User: The target is ADP-ribose pyrophosphatase from Frankiaceae.

Target sequence: MAPQTRLAARVVLVDPSDAVLLLRSHDPTLDVAPQWWHVPGGGLDSGESTEQAAVREVFEEVGYRLPDPGPAVATRRTSFTYLGREYRQFETFFVARVPHRLELDPSSWTEIERRSILGWAWWTVPELRATEQTVYPTCLVDLVDGWLRAGPPTAPIRL

Starting minibinder: MTREEIIEAFKEEAEEYLDEEELDNFLSILRNVDDEDFDFVFEIIIEEVIKIFGKRFSPEFLEDFAEKFAEMLEEFARENR

A model of the two together, with the target as the first chain:
Amino acid sequence: MAPQTRLAARVVLVDPSDAVLLLRSHDPTLDVAPQWWHVPGGGLDSGESTEQAAVREVFEEVGYRLPDPGPAVATRRTSFTYLGREYRQFETFFVARVPHRLELDPSSWTEIERRSILGWAWWTVPELRATEQTVYPTCLVDLVDGWLRAGPPTAPIRL
Amino acid sequence: MTREEIIEAFKEEAEEYLDEEELDNFLSILRNVDDEDFDFVFEIIIEEVIKIFGKRFSPEFLEDFAEKFAEMLEEFARENR
């Protein structure tokens, strides 16, 4: 089966304490599946802009109506297998502040998200730097730390 | 061909068939991607357009549309290696 190629949007949500929201997931089709933490987001729907996908995905996964994702801060090509299908993906990352630490509502998740998402947590930069757990993207800590110090870059960083 | 010329060709070929919002969204993505990623992203966008068109157009039309841009992207990649 040929790899599915797609565009995706990811949003690093930052709370007032400079912690970022990560989702913990696994692949429910595997008997023994590794778990990983990742930035909220997903593939663009047909005809969507990257910004529209960012807003939609945050609402679907987090339950928050993001008013403006801001400028793109990073991009990444990645390949992975998920739900028995290979993907090759071009991801665009946004960073946005939220006015308070959000509580996620699993009732808003799609059926596959409900089976795939195992939890969430707000991670500080020191926690991201110290963790031995799998976090995607692997350079997330540097992206977040740079953004907190200097705001968005003049052009997206290729990860 | 330059990426700007390829983007203009895409706009000219697609503007009659895509709605204005769809076209503007695709053009925005193409105009803002780095040169290193242009061919990869454009191929993804062509695949998305083919899916949109596949609900509306014949297989022959879809093959002609895709083939035109495959040639342009191959030339772009050769010139920008």
């Amino acid at each position: 089966m040929a790899p599915q190629t797609r565009l995706a949007a990811r949003v690093v949500l930052v709370d007032p304490s400079d912690a970022v929201l990560l989702l913990r997931s696994h692949d429910p089709t595997l008997d023994v599946a590794p778990q990983w933490w990742h930035v909220p987001g997903g593939g663009l729907d047909s005809g969507e802009s990257t910004e529209q996908a960012a807003v939609r995905e945050v609402f679907e996964e987090v339950g928050y109506r993001l008013p403006d994702p801001g400028p793109a801060v990073a991009t990444r090509r990645t390949s992975f297998t998920y739900l028995g299908r290979e993907y090759r993906q071009f991801e665009t990352f946004f960073v946005a502040r939220v006015p308070h630490r959000l509580e996620l509502d699993p009732s808003s998740w799609t059926e596959i998200e409900r089976r795939s998402i195992l939890g969430w947590a707000w991670w500080t930069v020191p926690e991201l730097r110290a963790t031995e757990q799998t976090v995607y993207p692997t350079c997330l800590v540097d992206l977040v730390d740079g953004w907190l110090r200097a705001g968005p870059p003049t052009a997206p960083i290729r990860l | 061909m330059t990426r700007e010329e390829i983007i203009e060709a895409f706009k000219e070929e697609a503007e009659e068939y895509l709605d204005e919002e769809e076209l503007d969204n695709f053009l925005s993505i193409l105009r803002n991607v780095d040169d290193e990623d242009f061919d990869f992203v454009f191929e993804i966008i062509i695949e998305e357009v083919i899916k949109i068109f596949g609900k509306r157009f014949s297989p022959e039309f879809l093959e002609d549309f895709a083939e035109k841009f495959a040639e342009m992207l191959e030339e772009f990649a050769r010139e920008n290696r």

Model: All structures and binding effects discussed here come from computation, not experiment.

User: The first candidate changes the binder's I to S at position 45, in helix 3, where isoleucine rests against target L7. What happens?

Model: Predicted affinity is about the same, so the starting design remains the incumbent. Serine only grazes L7, and binder E36 loses its backbone hydrogen bond to target R77. The isoleucine's contact seems dispensable.

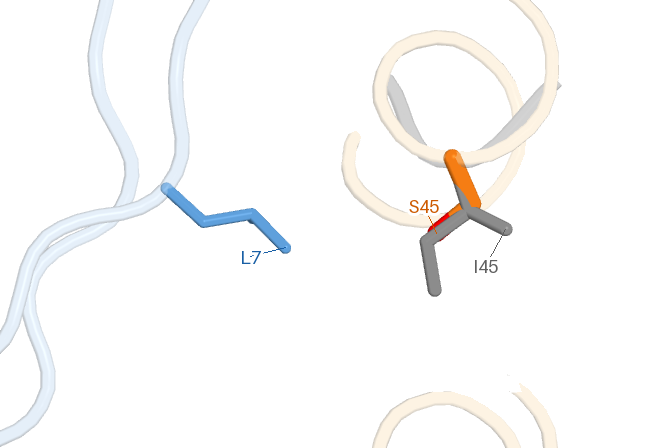
I to S at position 45 near target L7, with the old side chain gray, the new one orange and target residues blue. Throughout, dashed lines are the polar contacts of just the one model drawn; the text goes by what most predictions agree on, which may be fewer bonds.

User: What about D to P at position 37? This helix 3 aspartate forms salt bridges with target R77 and R158 and touches F90.

Model: The candidate ranks far lower, with no reliable binding pose. Proline removes the charge that pairs with the arginines and may also distort the helix.

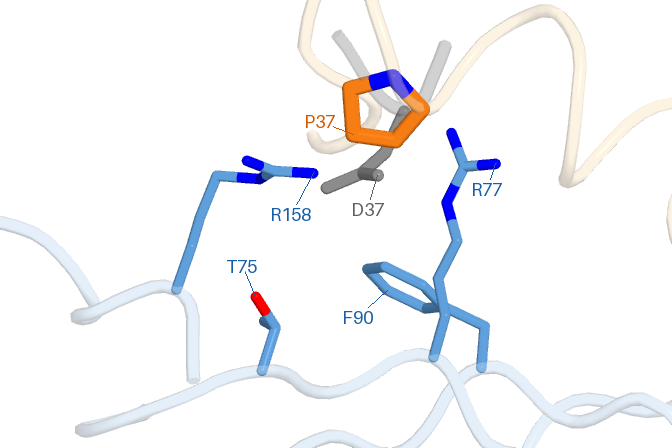
D to P at position 37, overlaid on the earlier pose, with target T75, R77, F90 and R158.

User: And S to K at position 28, in helix 2, where serine makes no lasting target contact?

Model: The modelled interface improves, and this becomes the incumbent. Lysine makes no lasting contact here either, and binder I29 eases away from target L7, so the contacts leave the gain unexplained.

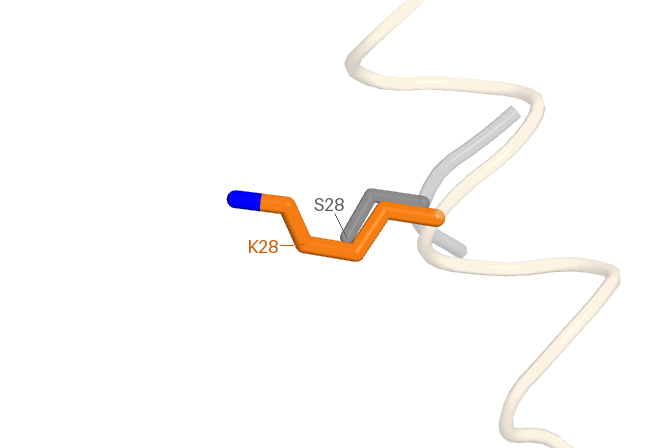
S to K at position 28, with no target residue near enough to draw.

User: Next is F to L at position 40, in helix 3. The ring lies against target R77, R88, Q89 and F90.

Model: Predicted affinity decreases sharply. Leucine keeps only R77, although binder I29 and V41 gain contact with target L7. A smaller, branched side chain probably cannot cover the surface that the flat ring spans.

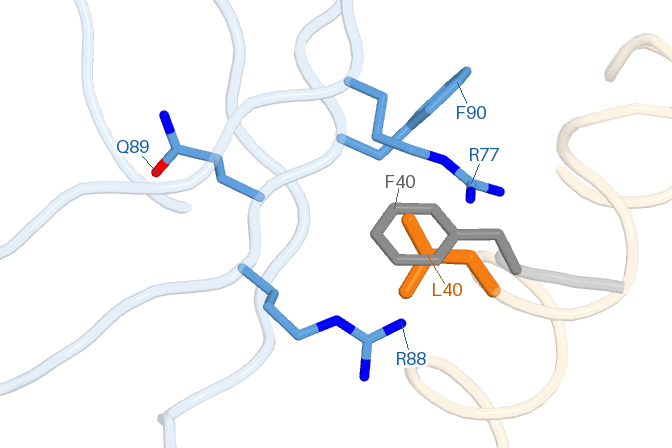
F to L at position 40, with target R77, R88, Q89 and F90.

User: How does I to V at position 44 fare? This helix 3 isoleucine sits against target T5, R6 and L7.

Model: It ties with the incumbent, which stays. Valine reaches the same residues, while other contacts come and go, so a slightly smaller hydrophobic group appears sufficient.

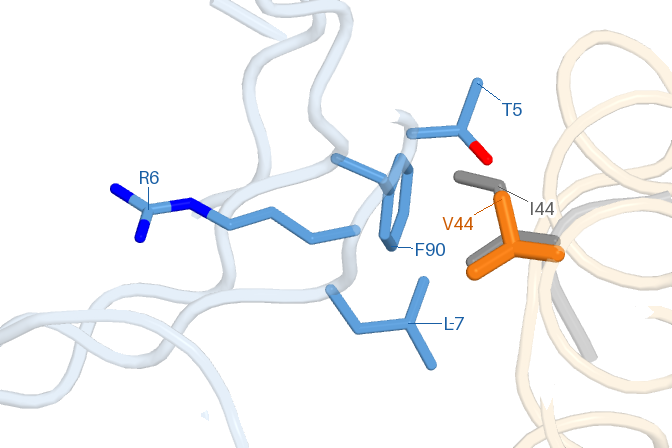
I to V at position 44, with target T5, R6, L7 and F90.

User: Suppose we change F to T at position 40, replacing the ring that spans target R77, R88, Q89 and F90?

Model: The modelled interface deteriorates badly. Threonine touches and hydrogen-bonds to R77 but misses the rest, and binder D39 loses a salt bridge to that arginine. A small polar group seems a poor substitute for broad packing.

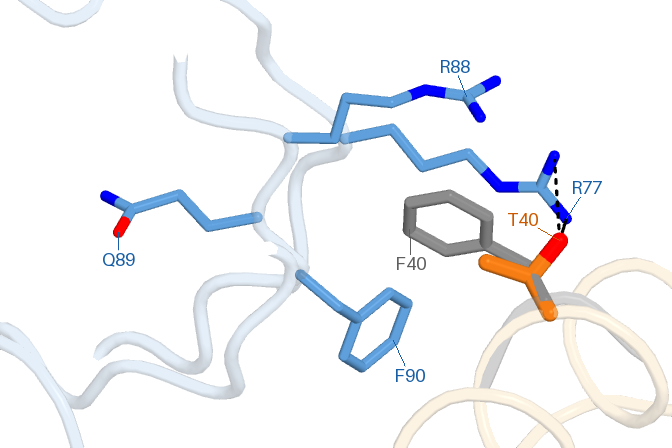
F to T at position 40, with target R77, R88, Q89 and F90.

User: What of D to E at position 37, where aspartate pairs with target R77 and R158 beside F90?

Model: This is inferior by the score. Glutamate keeps those contacts, but binder D34 loses target R158, and binder E36 and D39 lose their bonds to R77. The extra length probably unsettles the surrounding network.

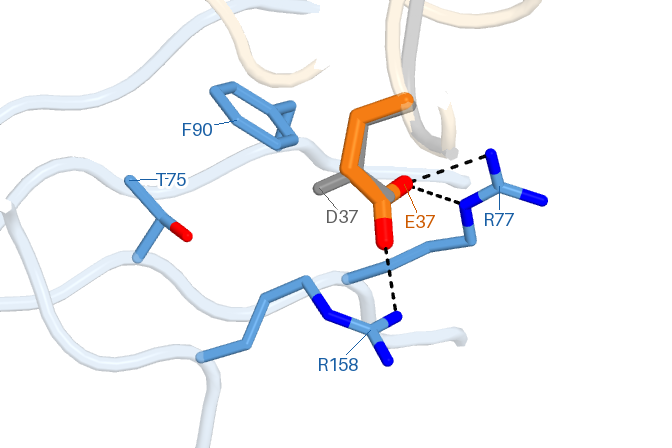
D to E at position 37, with target T75, R77, F90 and R158.

User: Now N to D at position 25, in helix 2. Asparagine hydrogen-bonds to the target's G47 backbone and Q52, and touches its E48 and S49.

Model: It ranks far lower, and no dependable pose emerges. Aspartate cannot donate the amide's hydrogen bonds and would bring negative charge near target E48, both plausible causes.

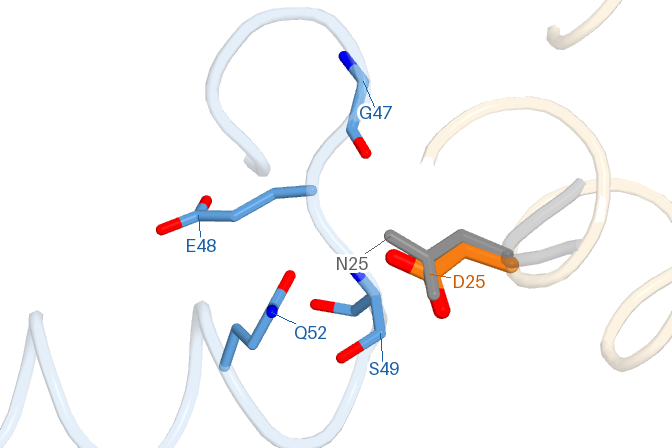
N to D at position 25, overlaid on the earlier pose, with target G47, E48, S49 and Q52.

User: And F to E at position 40, where the ring meets target R77, R88, Q89 and F90?

Model: Predicted affinity decreases greatly. Glutamate forms salt bridges with both arginines and touches F90, but binder V33 loses target F90, and binder E36 and D39 lose their bonds to R77. Together with leucine and threonine, this suggests that the site needs aromatic bulk more than charge pairing.

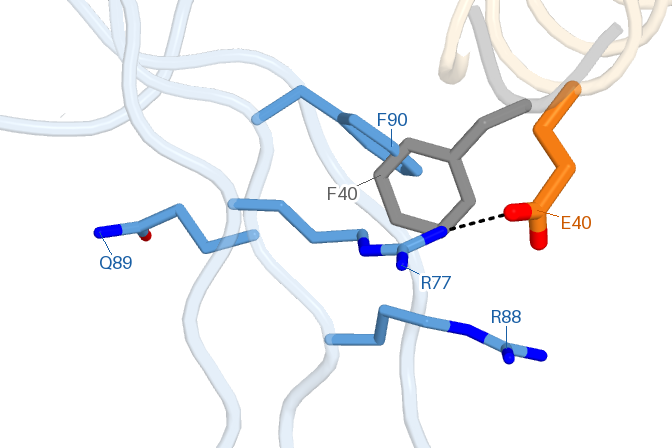
F to E at position 40, with target R77, R88, Q89 and F90.

User: What follows from D to A at position 34, a loop residue leaning on target R158?

Model: The ranking hardly moves, and the incumbent stands. Alanine just brushes R158, and binder E36 loses a salt bridge to it. These contacts apparently contribute little.

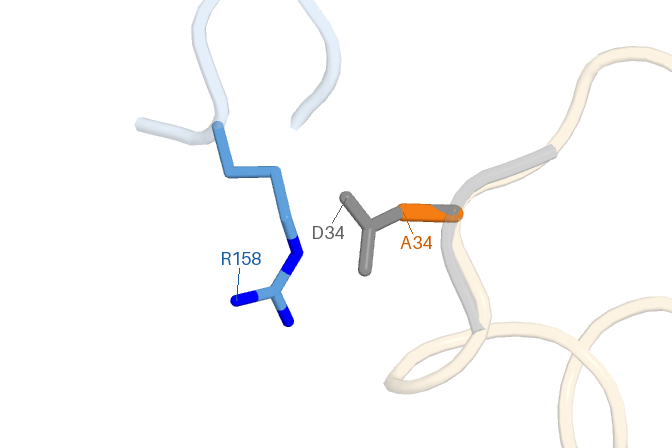
D to A at position 34, with target R158.

User: How about R to Q at position 81, the binder's last residue, which has no persistent target contact?

Model: The two are level by the score, so arginine stays. Glutamine also makes no persistent contact, as expected away from the interface.

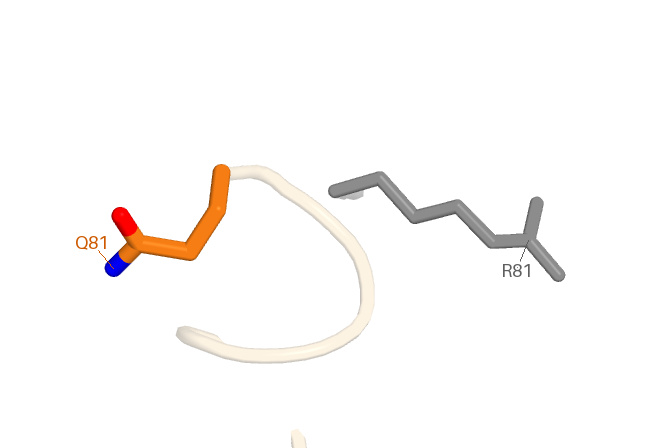
R to Q at position 81, with no target residue near enough to draw.

User: Consider I to E at position 29, in helix 2. Isoleucine lightly touches target L7, L44 and T50.

Model: The modelled interface deteriorates. Glutamate gains a hydrogen bond to T50, but that probably fails to repay the cost of placing a charge beside the leucines.

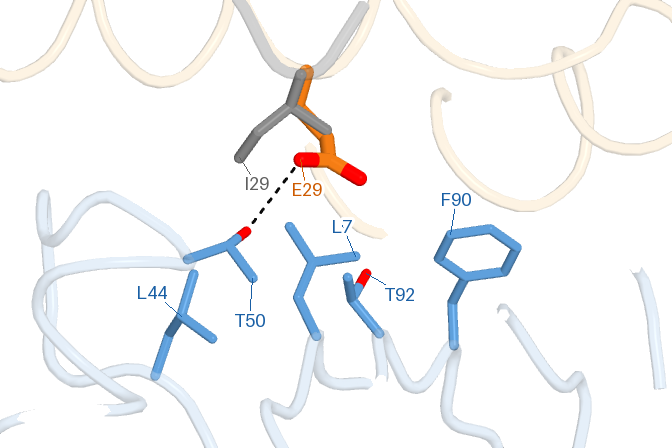
I to E at position 29, with target L7, L44, T50, F90 and T92.

User: What about D to W at position 37, the aspartate contacting target R77, R158 and F90?

Model: The candidate is far inferior by the score and lacks a trustworthy pose. Tryptophan cannot form the salt bridges and is probably too bulky.

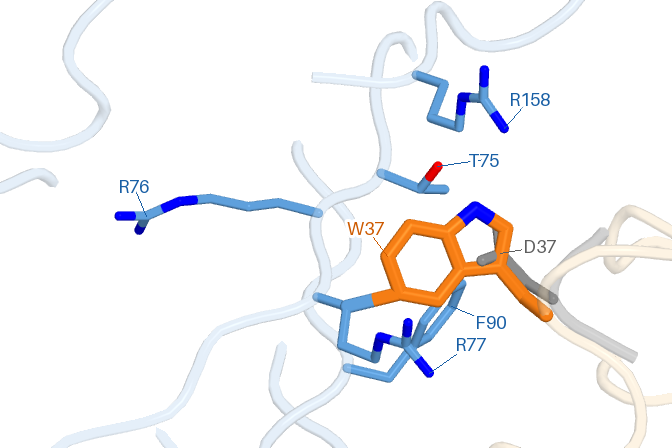
D to W at position 37, with target T75, R76, R77, F90 and R158.

User: And D to Y at position 34, the loop aspartate against target R158?

Model: Predicted affinity holds about steady, leaving the incumbent in place. Tyrosine keeps the R158 contact and hydrogen-bonds to the target's P156 backbone, while binder E36 and D39 lose salt bridges. The position seems to tolerate small and large residues alike.

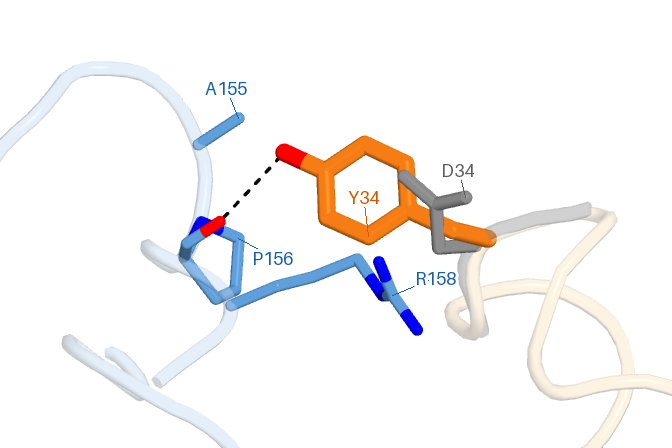
D to Y at position 34, with target A155, P156 and R158.

User: Then D to R at position 37, where aspartate bridges target R77 and R158 next to F90?

Model: It ranks much lower, with no credible pose. The target's arginines would likely repel another positive charge. Taken together, the mutations here point to a need for a short, acidic side chain.

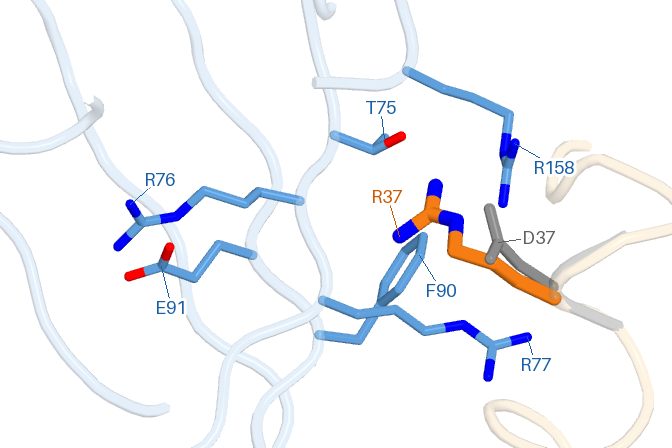
D to R at position 37, overlaid on the earlier pose, with target T75, R76, R77, F90, E91 and R158.

User: What does N to K at position 25 do? The asparagine contacts target G47, E48, S49 and Q52.

Model: The modelled interface deteriorates severely. Lysine keeps these contacts, hydrogen bonds included, though binder E21 loses its hydrogen bond to target Q52. That hardly explains so large a drop, but since aspartate also fares badly, the site may need a compact, neutral amide.

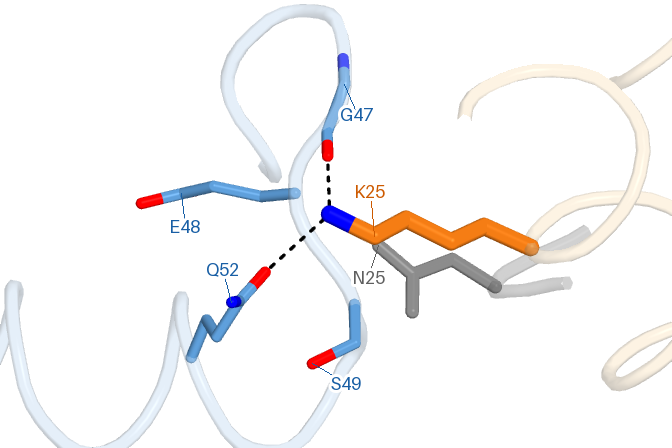
N to K at position 25, with target G47, E48, S49 and Q52.

User: And F to Y at position 26, in helix 2, where phenylalanine skims target G47?

Model: Predicted affinity increases, making this the incumbent. Tyrosine settles against G47 and hydrogen-bonds to its backbone. Binder E48 also gains a hydrogen bond to target S46, which binder I52 now touches. The added hydroxyl likely anchors the ring to this loop, where glycine leaves the backbone accessible.

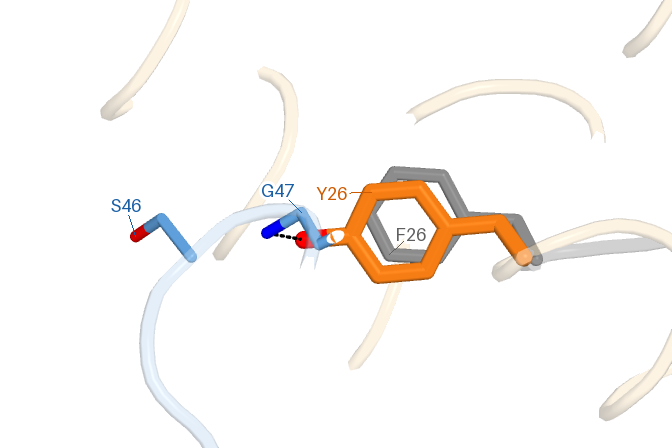
F to Y at position 26, with target S46 and G47.

User: Which design is best overall?

Model: The one carrying S to K at position 28 and F to Y at position 26. It ranks higher than the start and has a confidently predicted interface. In this model, binder K28 forms a salt bridge with target E51, a possible benefit that is not evident when the mutation first appears.

Final sequence: MTREEIIEAFKEEAEEYLDEEELDNYLKILRNVDDEDFDFVFEIIIEEVIKIFGKRFSPEFLEDFAEKFAEMLEEFARENR

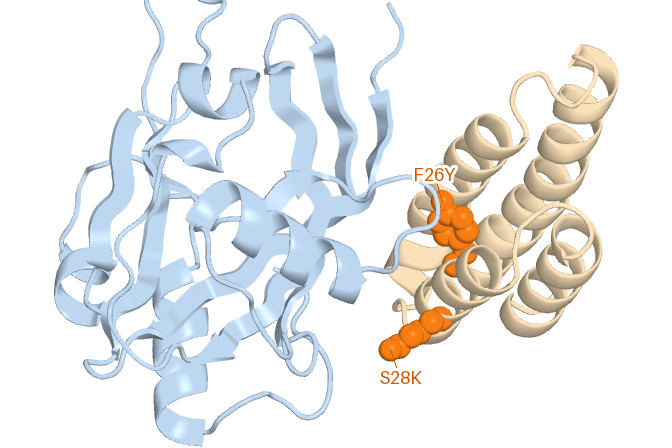
The final complex, with the target pale blue, the binder pale orange and side chains that differ from the start as orange spheres.

User: What does this target want from a binder?

Model: The predictions favor an aromatic ring at binder position 40, spread across target R77, R88, Q89 and F90, and a short acid at 37, pairing with target R77 and R158. Along the target's S46 to Q52 stretch, they favor a neutral asparagine at binder position 25, tyrosine at 26 to bond with the G47 backbone, and lysine at 28.

Near target L7, hydrophobic isoleucine is preferred to glutamate at binder position 29, and either isoleucine or valine serves at 44. Binder positions 34, 45 and 81 tolerate the mutations tried.

The predictions argue against giving up the ring at 40, lengthening the acid or removing its charge at 37, and putting charge at 25 or an acid at 29. A new hydrogen bond or salt bridge seems to help most when the existing fit is preserved.